Designing a minibinder against a Pirellulaceae HEAT repeat protein

A tryptophan set among arginines was the most distinctive residue of this helical site, which also held a stretch rich in glutamates. The target was a HEAT repeat domain-containing protein from Pirellulaceae, possibly a single domain of it.

Target sequence: MPSLKENCLEPSQIIQDLSAAEASKRLAAAEACAKQPELAKMAVIPLCRVASDPDEQVVEWASAALEEMGPPSSDELDALVGMFSAEEATAYWAVTLVGRLKPRDVAVSKRLAELIVAAPTPDEVRNRAIWAIDQIGSSGPEVQQALEQAAQSQNPRTSRLATKALSKG

The starting 72-residue minibinder: GVMSMTFEELRARIRELAKAGDTAGMEKMYDELIAVYKKVKDKNSEEARELRILMGALARLLGAPEELKDMI

Computed backbone of the complex, before any changes:
């Protein structure tokens, strides 16, 4: 690696390139974000979108960037919640980032509870929503009911995660 | 093993295992990477970051990301 950050892209260029028609541009931008977590924090929403990219290498780098970046800014909360109904990988990372942010907004906890109980929710997103509820420390009747339902799941990871979340609170 | 492979080779191996649906292979690879990661002294190094990226990818593919991360 060079000792200087000679290949750093400007944050506005990263955001633009993550939405580019050319996969090579999306790929380079996603890779830069994976190697520079502070850059990833400035491109959260487009990174979540390309987590479901048709190019598998873009997906890999976007996922790596999202893994390493830490919590998002609270300013991004509403946009992330809006992605809970997106494609599976995008929804998974949006839920992850909300869990890292640990918002106290009751409406967010209700949206996570809705993900948990909805039959069409992919198992990966449901399990991540349970994890997010546990991270946030959410409570209330919708959260309680959702976790009780998930604790009865035939999916053993779902039931274990839900049971853990219930025992905490 | 994973000790003799570059980061890009390890990423390619993960893609191959995922395409084959080889859950046992992914679990074995995860265990090997964890063993290497536990020996890295500087958790802020590029090596440590690359290992976390690889382990994170496997954990997501296996559907058990937080349990697998707890082993670190």
């Amino acid at each position: 690696m060079p000792s200087l950050k000679e290949n750093c892209l400007e944050p506005s260029q990263i955001i633009q390139d993550l939405s580019a028609a050319e996969a090579s541009k999306r790929l380079a931008a996603a890779e830069a974000c994976a190697k520079q977590p502070e850059l990833a924090k400035m491109a959260v929403i487009p990174l979540c979108r390309v987590a479901s990219d048709p190019d598998e290498q873009v997906v890999e780098w976007a996922s790596a960037a999202l893994e390493e970046m830490g919590p998002p800014s609270s300013d991004e909360l509403d946009a992330l919640v809006g992605m809970f109904s997106a494609e599976e990988a995008t929804a998974y990372w949006a839920v992850t980032l909300v869990g890292r942010l640990k918002p106290r907004d009751v409406a967010v906890s209700k949206r996570l509870a809705e993900l948990i109980v909805a039959a069409p929710t992919p198992d990966e997103v449901r399990n991540r929503a349970i994890w997010a509820i546990d991270q946030i420390g959410s409570s209330g009747p919708e959260v309680q009911q959702a976790l009780e339902q998930a604790a009865q799941s035939q999916n053993p990871r779902t039931s274990r995660l839900a049971t853990k979340a219930l025992s905490k609170g | 093993g994973v000790m003799s492979m570059t980061f890009e080779e390890l990423r390619a191996r993960i893609r191959e295992l995922a395409k084959a649906g080889d859950t046992a292979g992914m679990e074995k690879m995860y265990d090997e990477l964890i063993a290497v990661y536990k020996k890295v002294k500087d958790k802020n190094s590029e090596e440590a970051r690359e290992l976390r990226i690889l382990m994170g990818a496997l954990a997501r593919l296996l559907g058990a990301p937080e349990e697998l991360k707890d082993m670190i």

All structures were computed, and every statement about binding came from a prediction rather than a measurement. Each variant was compared with the parent sequence, meaning the best design up to that point.

The first variant combined G56A and R60K in binder helix 3 with K69R in the loop beyond it, and was predicted to bind worse. It added a methyl group and swapped basic side chains. Neither it nor the starting design settled reliably on the target, so contacts offered no explanation. The starting design remained the parent.

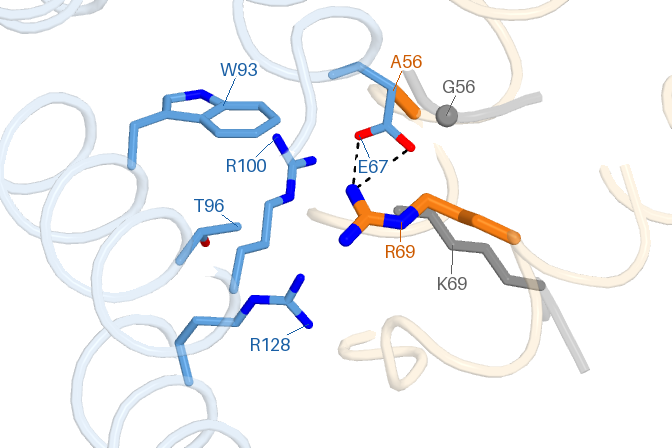
K69R and G56A with target E67, W93, T96, R100 and R128, showing old side chains in gray, new ones in orange and target residues in blue. The close-ups each come from a single predicted structure, whose polar contacts are dashed; a bond that most other predictions lack is treated as absent in the text.

The loop mutations A64R and P65D were predicted to improve binding greatly. A well-defined complex now appeared, in which binder D65 formed salt bridges with target R128 and R157 and both hydrogen-bonded to and rested against Y92, despite the like charge of nearby E124. Binder R64 only grazed target R157. A carboxylate among arginines is a plausible source of the gain, although neither mutation was tested alone. This became the parent sequence.

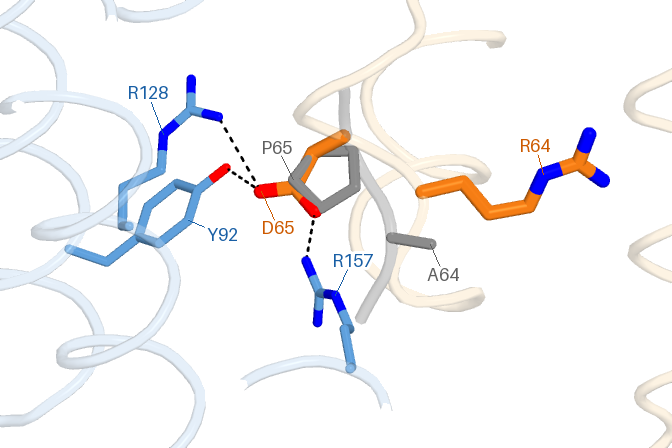
P65D and A64R with target Y92, R128 and R157.

G56A with the loop mutation E66N was expected to reduce affinity sharply. Binder E66 had lain against target W131 and L161 and paired with R157 and R160, whereas the neutral N66 made just a hydrogen bond to R128. In helix 3, A56 pressed on target E67, which the glycine had scarcely reached. Lost charge pairing or crowding by the methyl group could have been responsible. The parent was kept.

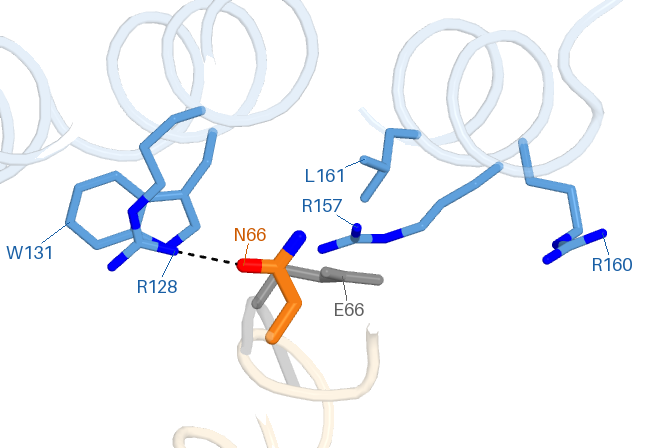
E66N with target R128, W131, R157, R160 and L161.

A variant carrying E50D in helix 3 and R64L and E66N in the loop was predicted to bind better. Binder E66 again gave up its contacts, and none of the new side chains touched the target consistently. The binder shifted, however: its D65 now paired with target R157 and R160, leaned on L161 and made a backbone hydrogen bond with R128. Binder R60 moved from target Y92 to S63, while binder R49 and I53 left target E68, with R49 approaching the similarly charged K35. D65 apparently took over much of the role of E66, so E66N was tolerable in this setting. All three mutations entered the parent sequence, with no way to apportion the credit.

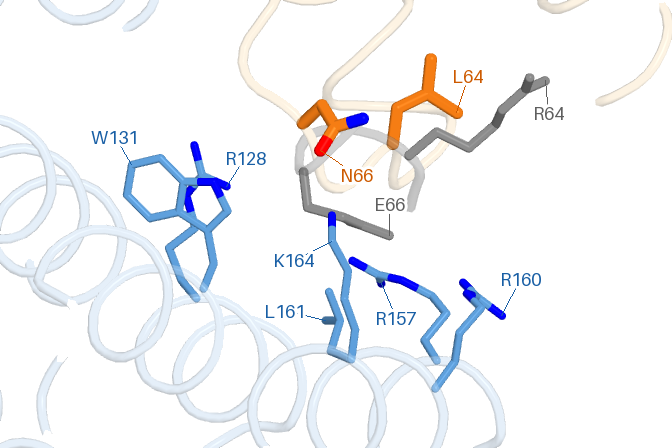
E66N and R64L with target R128, W131, R157, R160, L161 and K164.

R11T and R15E in helix 1, together with R52L in helix 3, were strongly disfavored by the calculation. Binder R11 and R15 had formed salt bridges with target E60, R11 also lying against W61, and binder R52 had paired with target E68. The variant had no dependable placement, probably because it stripped positive charge from an acidic surface and added a glutamate facing it. The parent stayed as it was.

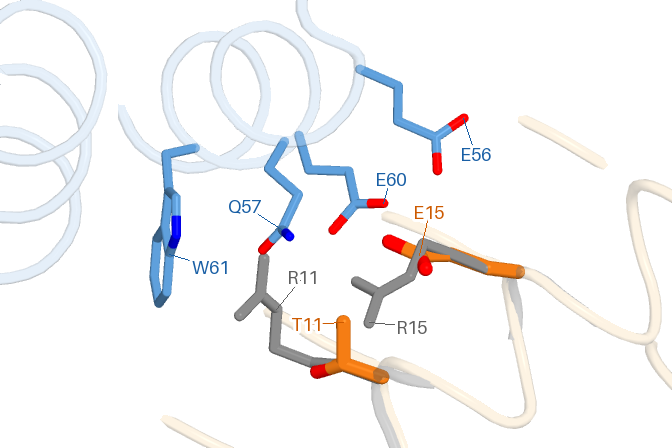
R15E and R11T, overlaid on the parent's pose, with target E56, Q57, E60 and W61.

The combination of E46H, R52N and D65Q was predicted to bind far worse. Binder E46, in helix 3, had no lasting contact to lose. The other mutations put neutral amides where the binder had salt bridges, from R52 to target E68 and from D65 to target R157 and R160. Either loss might explain why no clear complex formed, and the variant was dropped.

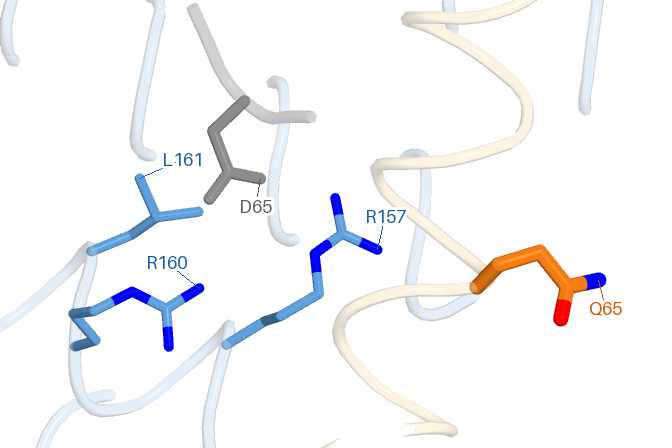
D65Q, overlaid on the parent's pose, with target R157, R160 and L161.

F7Y in helix 1, with E67W and L68F in the loop, was predicted to impair binding severely. Binder F7 had rested on target W61, and binder L68 had a backbone hydrogen bond with target E67. The binder's own E67, though close to that same glutamate, had lain against target W131 and paired with R100 and R128. Tryptophan can stack on arginine but cannot balance its charge, which may be why the binding mode became uncertain. The mutations were discarded.

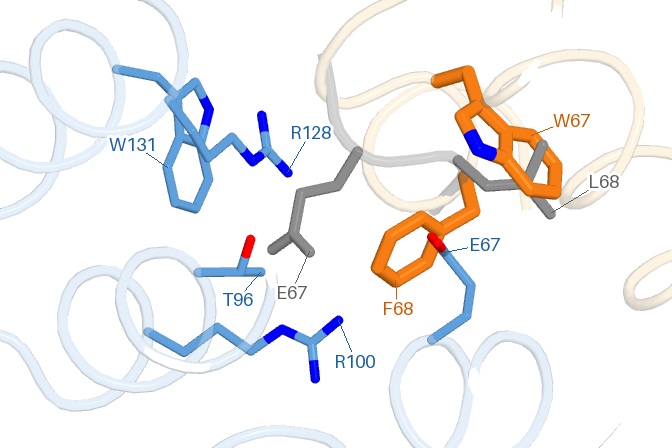
E67W and L68F, overlaid on the parent's pose, with target E67, T96, R100, R128 and W131.

Pairing R52Y with E67Y was also expected to reduce affinity greatly. The tyrosines removed the charges that had linked binder R52 to target E68 and binder E67 to target R100 and R128. No reliable arrangement emerged, suggesting that aromatic bulk was a poor substitute at one or both positions. The parent was retained.

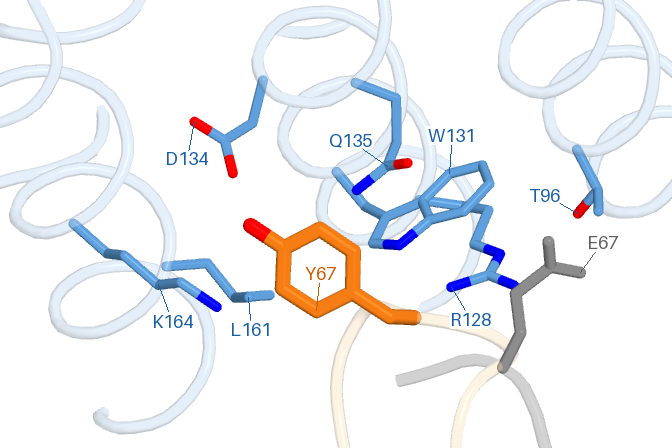
E67Y, overlaid on the parent's pose, with target T96, R128, W131, D134, Q135, L161 and K164.

With R49S and R60E in helix 3 and G63K in the loop, the binder was predicted to bind much worse. Serine removed the like-charge contact of binder R49 with target K35. But binder R60 had lain against target S63 and W93 and paired with target E67, which a glutamate would tend to repel. Lysine also brought positive charge to where binder G63 had a backbone hydrogen bond with target R157. Either change could have cost the variant its defined position, and it was set aside.

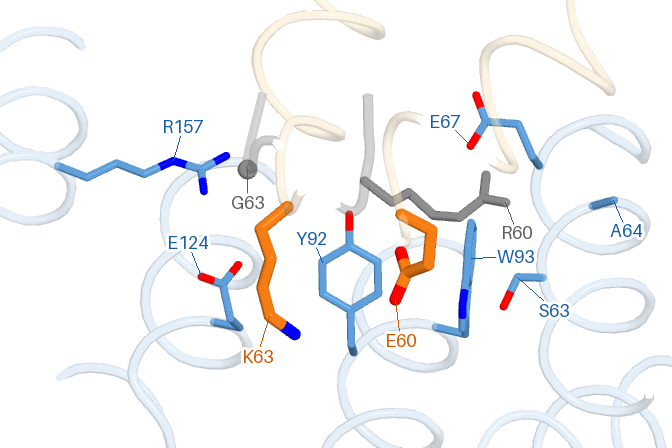
R60E and G63K with target S63, A64, E67, Y92, W93, E124 and R157.

E46K with D65E was heavily disfavored by the calculation, and the modelled complex became unreliable. Glutamate kept the charge of binder D65 but added a methylene, so the pairing with target R157 and R160 may have depended on reach. Binder position 46 had no consistent contact, though an effect of its charge reversal could not be excluded. The parent was unchanged.

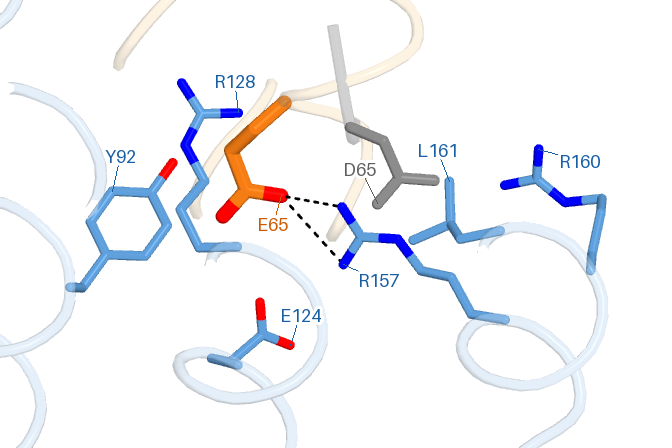
D65E with target Y92, E124, R128, R157, R160 and L161.

D50E and D65P, both returns to starting residues, were predicted to impair binding greatly. Binder D50 had not engaged the target, whereas proline at 65 removed the carboxylate serving target R157 and R160 and constrained a backbone that had bonded with R128. The binder again lacked a settled position, which supported an important role for D65. Neither reversion was kept.

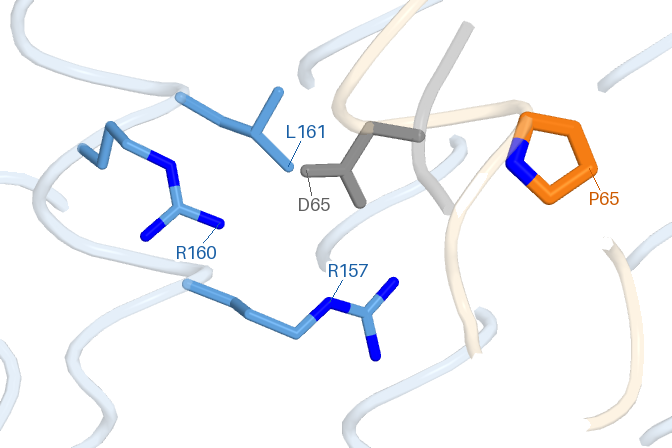
D65P, overlaid on the parent's pose, with target R157, R160 and L161.

The variant with R11K, D65E and E67D was expected to have far lower affinity. Every charge was conserved, but the groups that had reached target E60, R157 and R160, and R100 and R128 changed in shape or length. The absence of a convincing complex suggested that geometry mattered as well as charge, and the parent was kept.

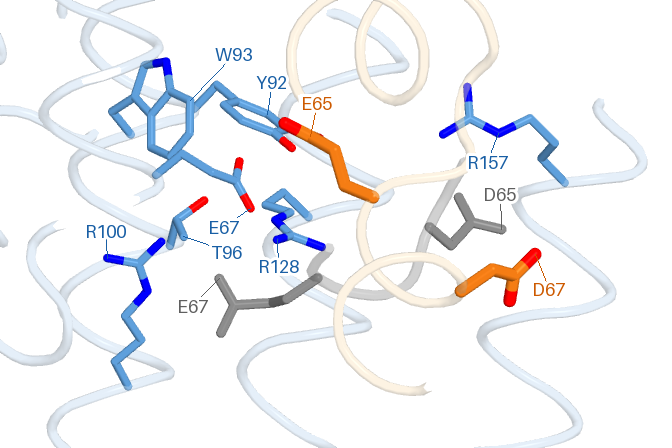
D65E and E67D, overlaid on the parent's pose, with target E67, Y92, W93, T96, R100, R128 and R157.

F7H, R11K and E67Q together were predicted to bind far worse, with no trustworthy placement. Binder F7 and R11 had both lain against target W61, which a smaller polar ring and a lysine would probably cover less well. Glutamine kept roughly the shape of binder E67 but lacked its charge for target R100 and R128. These mutations were not carried forward.

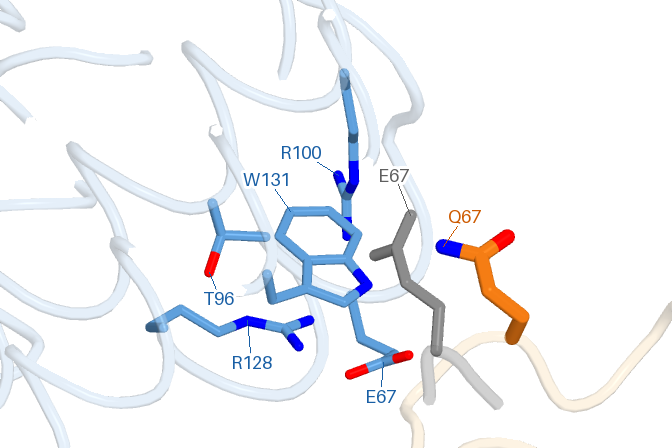
E67Q, overlaid on the parent's pose, with target E67, T96, R100, R128 and W131.

R11F, G63Q and L68T were expected to reduce affinity substantially. This variant did keep a defined position. Binder F11 rested on target E60 and W61 without the former salt bridge, and T68 only brushed target E67 where L68 had made a backbone hydrogen bond. Binder Q63 kept the backbone bond to target R157 and added a hydrogen bond to E124. Elsewhere, binder R49 bonded to the backbone of target K35, but binder E67 lost its salt bridge with target R128. The new bonds apparently did not offset the losses, and the parent stood.

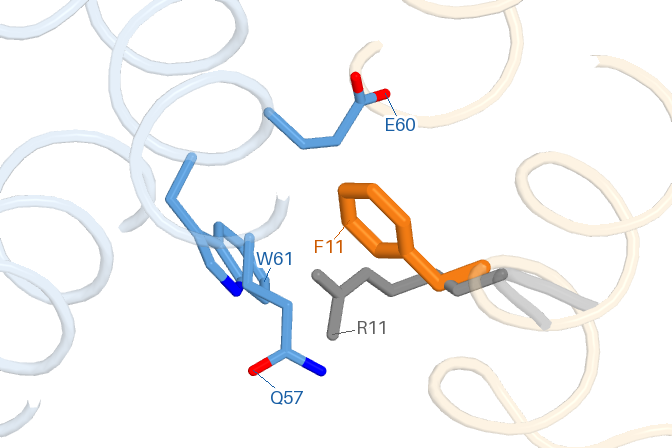
R11F with target Q57, E60 and W61.

R11K combined with E67L was strongly disfavored by the calculation. Leucine might have suited target W131, but it could not pair with R100 and R128 as binder E67 had, and lysine altered the group meeting target E60 and W61. No clear complex formed, and the variant was rejected. Since R11K always came with a change at binder 67, its own cost remained unknown.

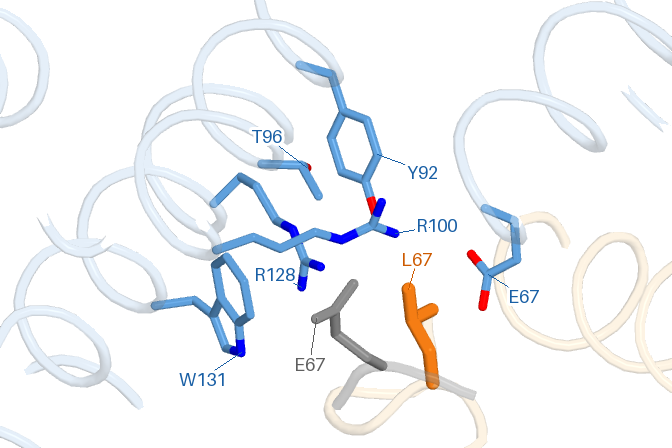
E67L, overlaid on the parent's pose, with target E67, Y92, T96, R100, R128 and W131.

The best design was therefore the fourth variant, which differed from the start by E50D, A64L, P65D and E66N and was predicted to bind far better, with a well-defined interface.

Final sequence: GVMSMTFEELRARIRELAKAGDTAGMEKMYDELIAVYKKVKDKNSEEARDLRILMGALARLLGLDNELKDMI

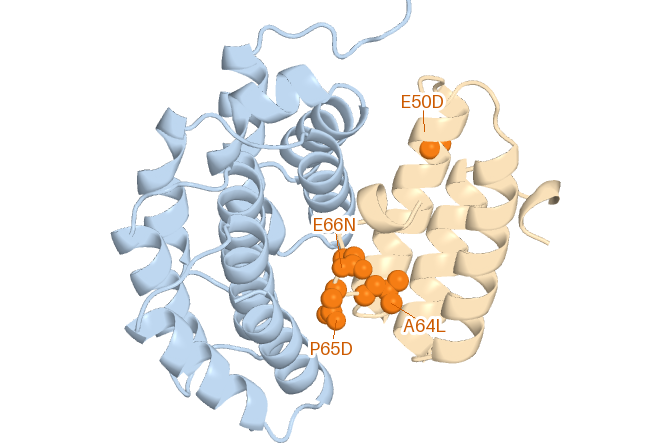
The whole final complex, with the target in pale blue, the binder in pale orange and side chains that differ from the start as orange spheres.

The predictions favored a binder with charges complementing both parts of this site. Its loop needed an aspartate at 65 for target R157 and R160 and a glutamate at 67 for target R100, R128 and W131, with G63 and L68 supplying backbone hydrogen bonds. Its helices did best with arginines at 11 and 15 for target E60, at 52 for target E68 and at 60 for target E67, while binder F7 and I53 rested on target W61 and A64. Because mutations always came in groups, these individual roles were inferred. The calculations argued against neutralizing or reversing those charges, trading them for aromatic or aliphatic bulk, or changing the length of the acidic side chains at binder 65 and 67.